Substitutions in a minibinder against the antiterminator Rof

The binder covered a surface of Rof, a transcriptional antiterminator from Bacteroidota, made up of a helix, neighboring strands with their connecting turn, and a loop near the amino terminus. All structures and binding effects described here were computed, and none was measured.

Target sequence: MPESKYIPISCTFHDRLEHWSVSKTTVKVIYLVDDKTTEVRAVISDVFARNGADYALLAPSDDRAAFMVRLDYILSVDGIPLTPHC

Starting minibinder, 91 residues: SSVYDEMRRAADEAGLSPSDLAFARRVIADLEREFAGEDGENPSEETLLRMAQSIGAAEEKNRPELPDEAHNVLFKMRKIIFLRIRDLHNQ

A model of the two together, with the target as the first chain:
Amino acid sequence: MPESKYIPISCTFHDRLEHWSVSKTTVKVIYLVDDKTTEVRAVISDVFARNGADYALLAPSDDRAAFMVRLDYILSVDGIPLTPHC
Amino acid sequence: SSVYDEMRRAADEAGLSPSDLAFARRVIADLEREFAGEDGENPSEETLLRMAQSIGAAEEKNRPELPDEAHNVLFKMRKIIFLRIRDLHNQ
């Protein structure tokens, strides 16, 4: 399936991501992969831009390799849902 | 050092093109002007959150034209802000 256009997430949710990242808090991230809801417990080790989209680098607590998730594919973090607007 | 000095250092170290560096420095200067009445060495949490909102507005306004490197400097500036907020919470 072709990659969809990135829709920027709300400033409030972005601020929450940064808070969790700088605190190195392990969080439960619910996100979409191939239209399937997936769960991981991870530290958000970085938030960055690449190719015109924003990503979170997730470091799983079970020592799997870190991986990237585009921010608009995140459904919730610790039960707090993504807000698609500022 | 002031929060603005930290942000300027991050921009200077990022290896940006001259135009992208000028953009980052303009964002920082605009923050310093907007919050001139506040303590730049020890901004309150409310002031820090307002700075983060202003950076987010600059990101959104410029997103179609902003290369990844310049965008990532703005993210580093937000990180600087949130590190200071974390430190306030740990007092």
């Amino acid at each position: 399936m072709p990659e969809s256009k990135y829709i920027p997430i709300s400033c409030t949710f972005h601020d929450r991501l940064e808070h969790w990242s700088v605190s190195k808090t392990t969080v439960k991230v619910i996100y979409l992969v191939d239209d399937k809801t997936t769960e991981v417990r991870a530290v958000i080790s970085d938030v960055f831009a690449r190719n015109g989209a924003d990503y979170a680098l997730l470091a799983p607590s079970d020592d799997r390799a870190a991986f990237m998730v585009r921010l608009d594919y995140i459904l919730s973090v610790d039960g707090i849902p993504l807000t698609p607007h500022c | 050092s002031s929060v603005y000095d930290e942000m300027r250092r991050a921009a200077d170290e990022a290896g940006l093109s001259p135009s992208d560096l000028a953009f980052a420095r303009r964002v920082i200067a605009d923050l310093e002007r907007e919050f001139a009445g506040e303590d730049g060495e020890n901004p309150s949490e409310e002031t820090l959150l307002r700075m983060a909102q202003s950076i987010g507005a600059a990101e959104e306004k410029n997103r179609p034209e902003l290369p990844d490197e310049a965008h990532n400097v703005l993210f580093k500036m937000r990180k600087i802000i949130f590190l200071r907020i974390r430190d306030l919470h740990n007092q």

The binder's fourth helix supplied most of the starting interface, running from the target's turn at Asn51 and Gly52 to its helix at Val22. From the third helix, binder Arg63 reached target Pro8 and Asp54. Each variant was built on the best design so far and compared with it.

Following A52V/F82M/R86K, the complex was predicted to be less stable. Binder Phe82 had rested against target Asp15, Glu18, His19 and Val22, binder Arg86 had hydrogen-bonded to the Val22 backbone, and binder Ala52 had only grazed Asp15. The variant could not be placed reliably, and no single substitution could be blamed.

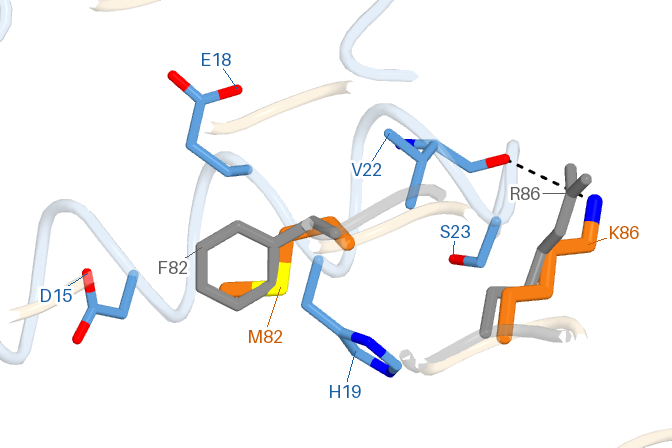
F82M and R86K beside target Asp15, Glu18, His19 and Val22, with old side chains gray, new ones orange and target residues blue. The close-ups each come from a single predicted structure, whose polar contacts are dashed; a bond that most other predictions lack is treated as absent in the text.

F75H was evaluated for its effect on binding, and the prediction was favorable. Binder Phe75 had lain against target His14, Val47, Phe48, Ala49 and Asp54. Histidine kept the Phe48 contact and hydrogen-bonded to His14 and Asp54, suggesting that a smaller, polar ring suited this partly polar site. Binder Glu60, Arg78 and Lys79 also gained contacts, and F75H was carried forward.

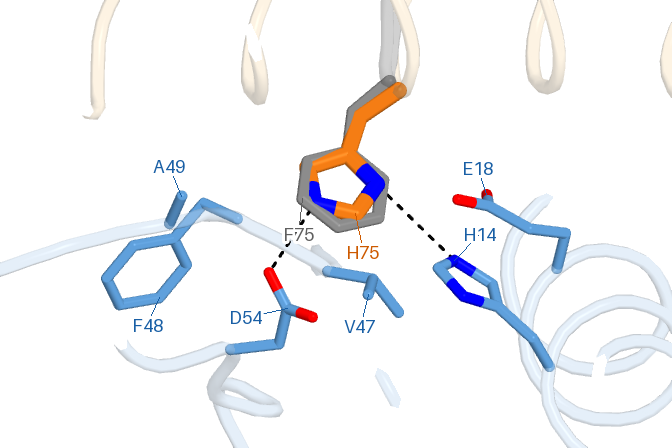
F75H among target His14, Val47, Phe48, Ala49 and Asp54.

Carrying R78S, the binder was predicted to be greatly impaired in binding. Its Arg78, on the fourth helix, had leaned on target His14 and Glu18. No dependable pose emerged, but serine probably lacked both the reach and the positive charge to engage this acidic helix.

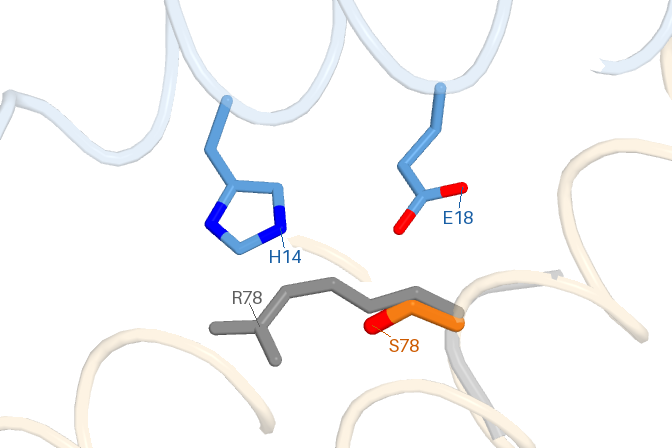
R78S laid onto the earlier pose, near target His14 and Glu18.

Following E59M, the modelled complex was far more stable. Glu59, on the binder's third helix, had sat close to target Asp54, another negative charge. Methionine made no lasting target contact, so relief of repulsion is a plausible reason, though an incomplete one, since binder Glu60 now approached Asp54. Binder Arg63 moved from target Pro8 to Tyr6 and the Gly52 backbone, and binder His75 lost its bond to target His14. E59M was kept alongside F75H.

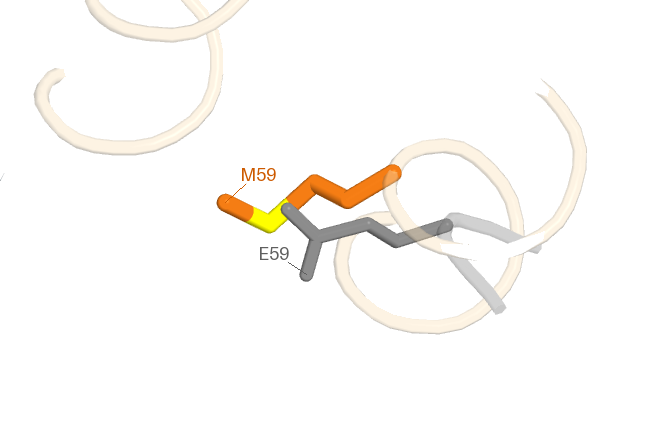
E59M, with no target residue near enough to be drawn.

For D68E, the computed effect on binding was strongly unfavorable. Binder Asp68 had touched target Arg50 and hydrogen-bonded to the Asn51 backbone. The variant had no reliable placement. Because glutamate keeps the charge and adds a methylene group, the turn appeared to demand a precise side-chain length.

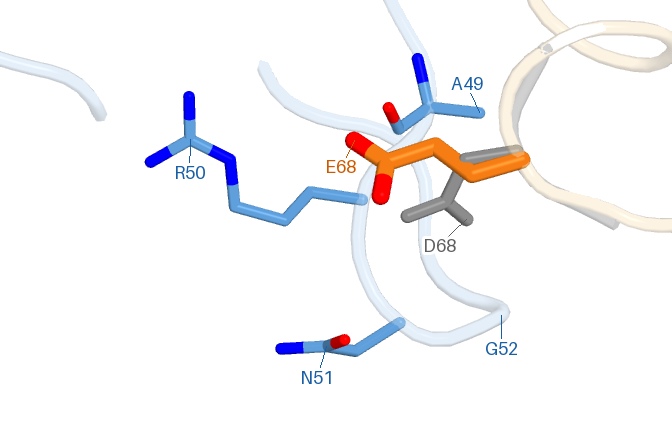
D68E laid onto the earlier pose, beside target Arg50, Asn51 and Gly52.

With E60D/R63Y/N72Q, the binder was expected to bind much more weakly. Its Arg63 had formed a salt bridge with target Asp54, and its Asn72 had bonded to the target's Ala49 backbone, whereas both replacements only brushed the surface. Binder position 60 traded target Pro8 for Cys86. The pose shifted, and new contacts with target Cys11 and His19 apparently did not make up for the loosened hold around the turn.

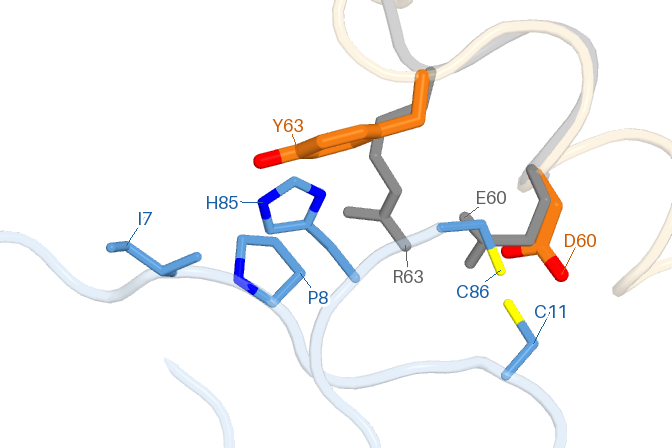
R63Y and E60D near target Pro8, Cys11 and Cys86, with the old binder laid onto the new pose.

Following H75Y/K79M/F82N, the predicted complex was far less stable. Binder His75 had hydrogen-bonded to target Asp54, binder Lys79 had paired with target Asp46, and binder Phe82 had covered part of the target helix. No convincing pose was found. A bulkier ring, a lost charge and a lost hydrophobic surface could each have contributed.

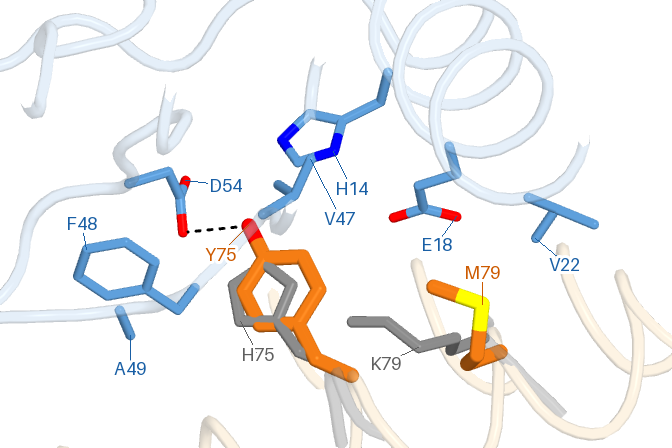
H75Y and K79M near target His14, Glu18, Val47 and Asp54.

H71R/H75Q/K79H was assessed, and the prediction for binding was strongly unfavorable. Binder His71 had touched target Ala49, while arginine, in a shifted pose, formed a salt bridge with target Asp54. Binder Gln75 bonded to target His14 and Asp54, and binder His79 to target Glu18 and the Val47 backbone. However, the salt bridge to target Asp46 disappeared, as did binder Arg63's contact with target Tyr6. New polar contacts need not compensate for those they displace.

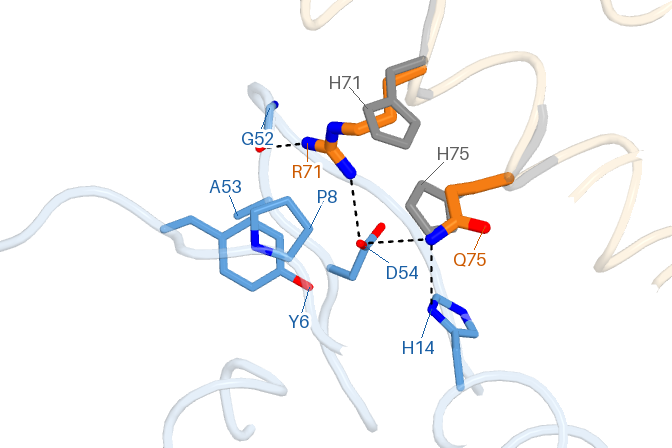
H75Q and H71R near target Pro8, His14, Gly52 and Asp54, with the old binder laid onto the new pose.

Carrying E65T/H75F/L83K, the binder was severely impaired in predicted binding. Its Glu65 had made no steady contact, its His75 had bonded to target Asp54, and its Leu83 had rested on target Val22. The variant could not be positioned with confidence. Restoring phenylalanine reversed an earlier gain, and lysine may have suited the nonpolar valine poorly, but these effects were not separated.

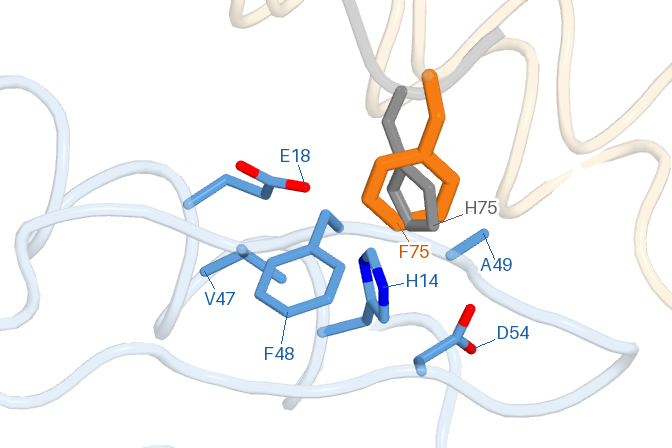
H75F among target His14, Val47, Phe48, Ala49 and Asp54.

After D68E/R78A/L83F, the complex was computed to be much less stable. Binder Asp68 had held the target's turn, binder Arg78 by then formed a salt bridge with target Asp15, and binder Leu83 had met target Val22. No trustworthy pose remained. D68E had been very damaging alone, so the result said little about the other two substitutions.

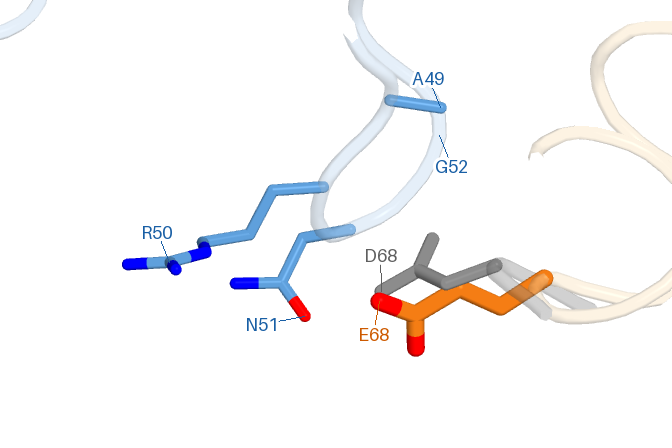
D68E overlaid on the earlier pose, near target Ala49, Arg50 and Asn51.

F82R was evaluated, and its predicted effect on binding was highly unfavorable. Binder Phe82 had contacted target Asp15, Glu18 and Val22. Arginine lay along Glu18, His19 and Val22 without forming a salt bridge, and binder His75 lost contact with target Val47. Despite its acidic residues, this patch seemed to prefer a nonpolar ring to an opposite charge.

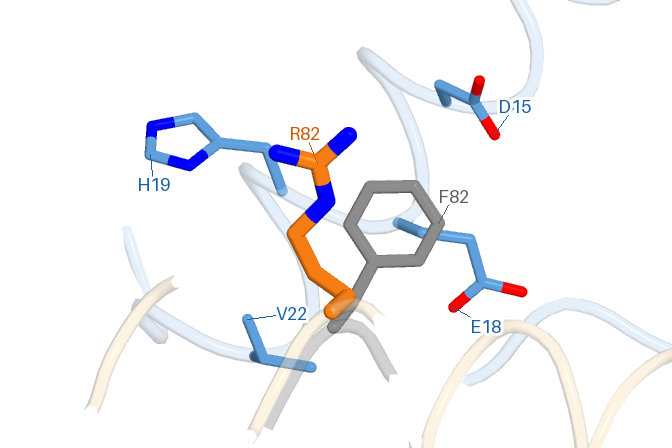
F82R against target Asp15, Glu18, His19 and Val22.

Bearing R63E, the binder was predicted to bind far less well. Its Arg63 had touched target Tyr6, bonded to the Gly52 backbone and paired with Asp54. The variant had no reliable pose, but reversing the charge probably turned attraction to Asp54 into repulsion.

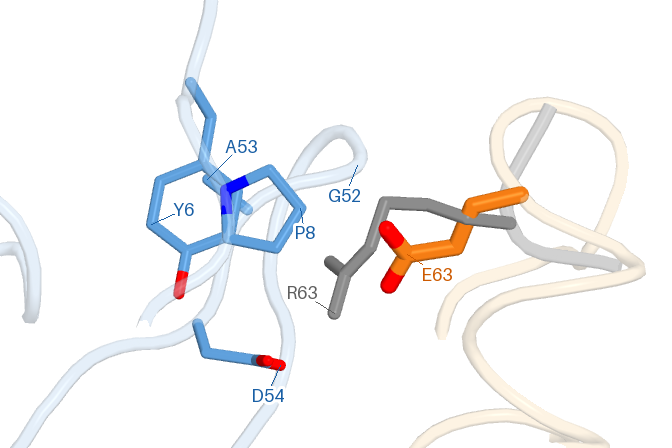
R63E laid onto the earlier pose, near target Tyr6, Gly52 and Asp54.

Following F82Y, the modelled complex was far less stable. Tyrosine kept phenylalanine's contacts with target Asp15, Glu18 and Val22, added His19, and hydrogen-bonded to Asp15. The contacts do not explain the loss, although partly burying a hydroxyl group can cost more than its hydrogen bond returns.

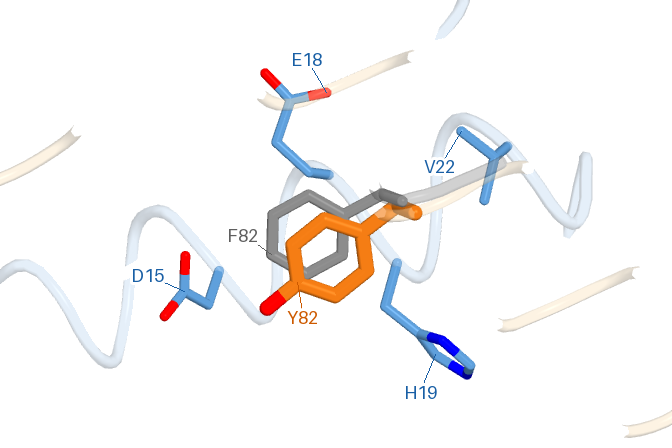
F82Y against target Asp15, Glu18, His19 and Val22.

For H75R, the predicted effect on binding was unfavorable. Arginine gave up histidine's hydrogen bond to target Asp54 and reached target Asp46 and the Val47 backbone instead. Binder Glu60 and Arg63 lost their contacts with target Pro8 and Tyr6, respectively, suggesting that the longer side chain disturbed the seating of the third helix.

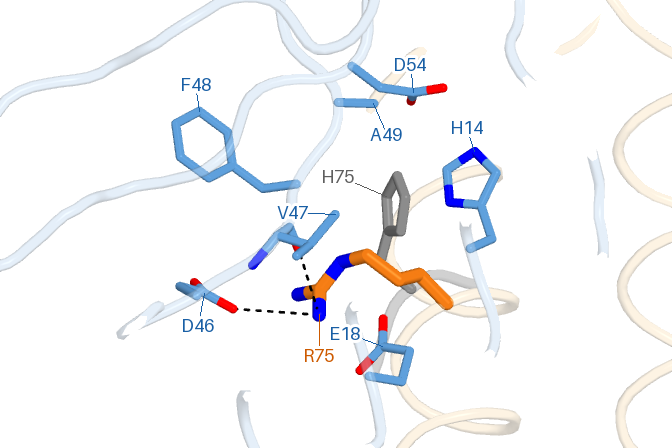
H75R near target Asp46, Val47, Phe48 and Asp54.

Carrying P64E/E65S/H71M, the binder was improved in predicted binding. Its positions 64 and 65 made no steady target contact before or after, and Met71 only skimmed target Ala49, where His71 had packed. The contacts offer no clear explanation. Replacing a helical proline may have eased the binder's fold, but no substitution was isolated, and all three were carried forward.

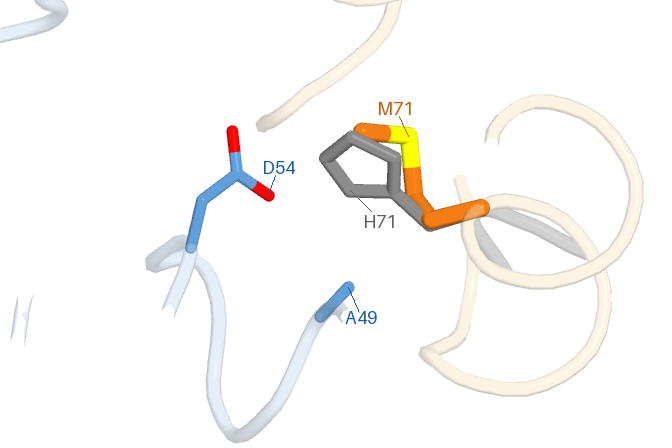
H71M beside target Ala49 and Asp54.

Following R78Q, the complex was predicted to be much less stable. Glutamine hydrogen-bonded to target His14 but lost arginine's salt bridge with target Asp15, and binder Arg86 no longer rested against target Val22. Together with the serine and alanine variants, this suggested that binder position 78 needed a long, positively charged side chain.

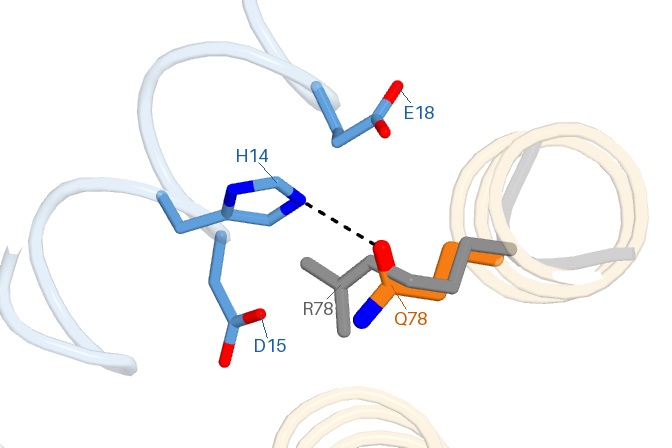
R78Q near target His14, Asp15 and Glu18.

The best design overall carried E59M/P64E/E65S/H71M/F75H. It was predicted to bind far better than the start, with a confidently modelled interface.

Final sequence: SSVYDEMRRAADEAGLSPSDLAFARRVIADLEREFAGEDGENPSEETLLRMAQSIGAAMEKNRESLPDEAMNVLHKMRKIIFLRIRDLHNQ

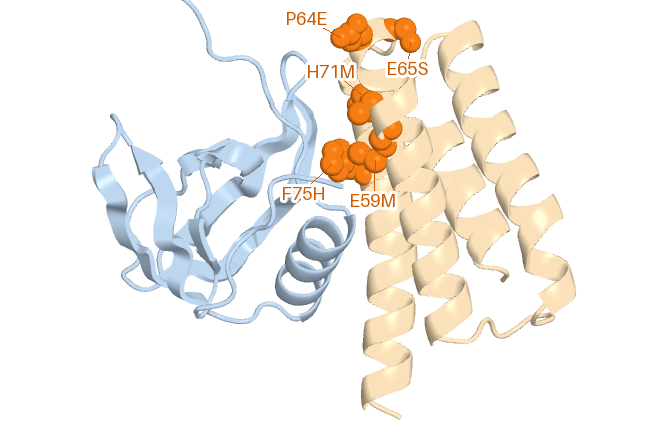
The whole final complex, with the target pale blue, the binder pale orange and side chains that differ from the start as orange spheres.

Against this target, the predictions favored positive side chains facing its aspartates: binder Arg63 at Asp54, binder Arg78 at Asp15 and binder Lys79 at Asp46, although the lysine was never varied alone. They favored histidine at binder position 75, where it could both pack against the strand and bond to Asp54, and a short aspartate at position 68 to meet the turn, with binder Asn72 bonding to the backbone nearby. On the target helix they preferred phenylalanine at binder position 82, accompanied by Leu83 and Arg86 around target Val22. Uncharged methionine did much better than glutamate at binder position 59, and P64E/E65S/H71M helped as a group. The predictions argued against reversing the charge at 63, lengthening 68, enlarging 75, neutralizing 78 or making 82 more polar, even where the replacement offered a new hydrogen bond.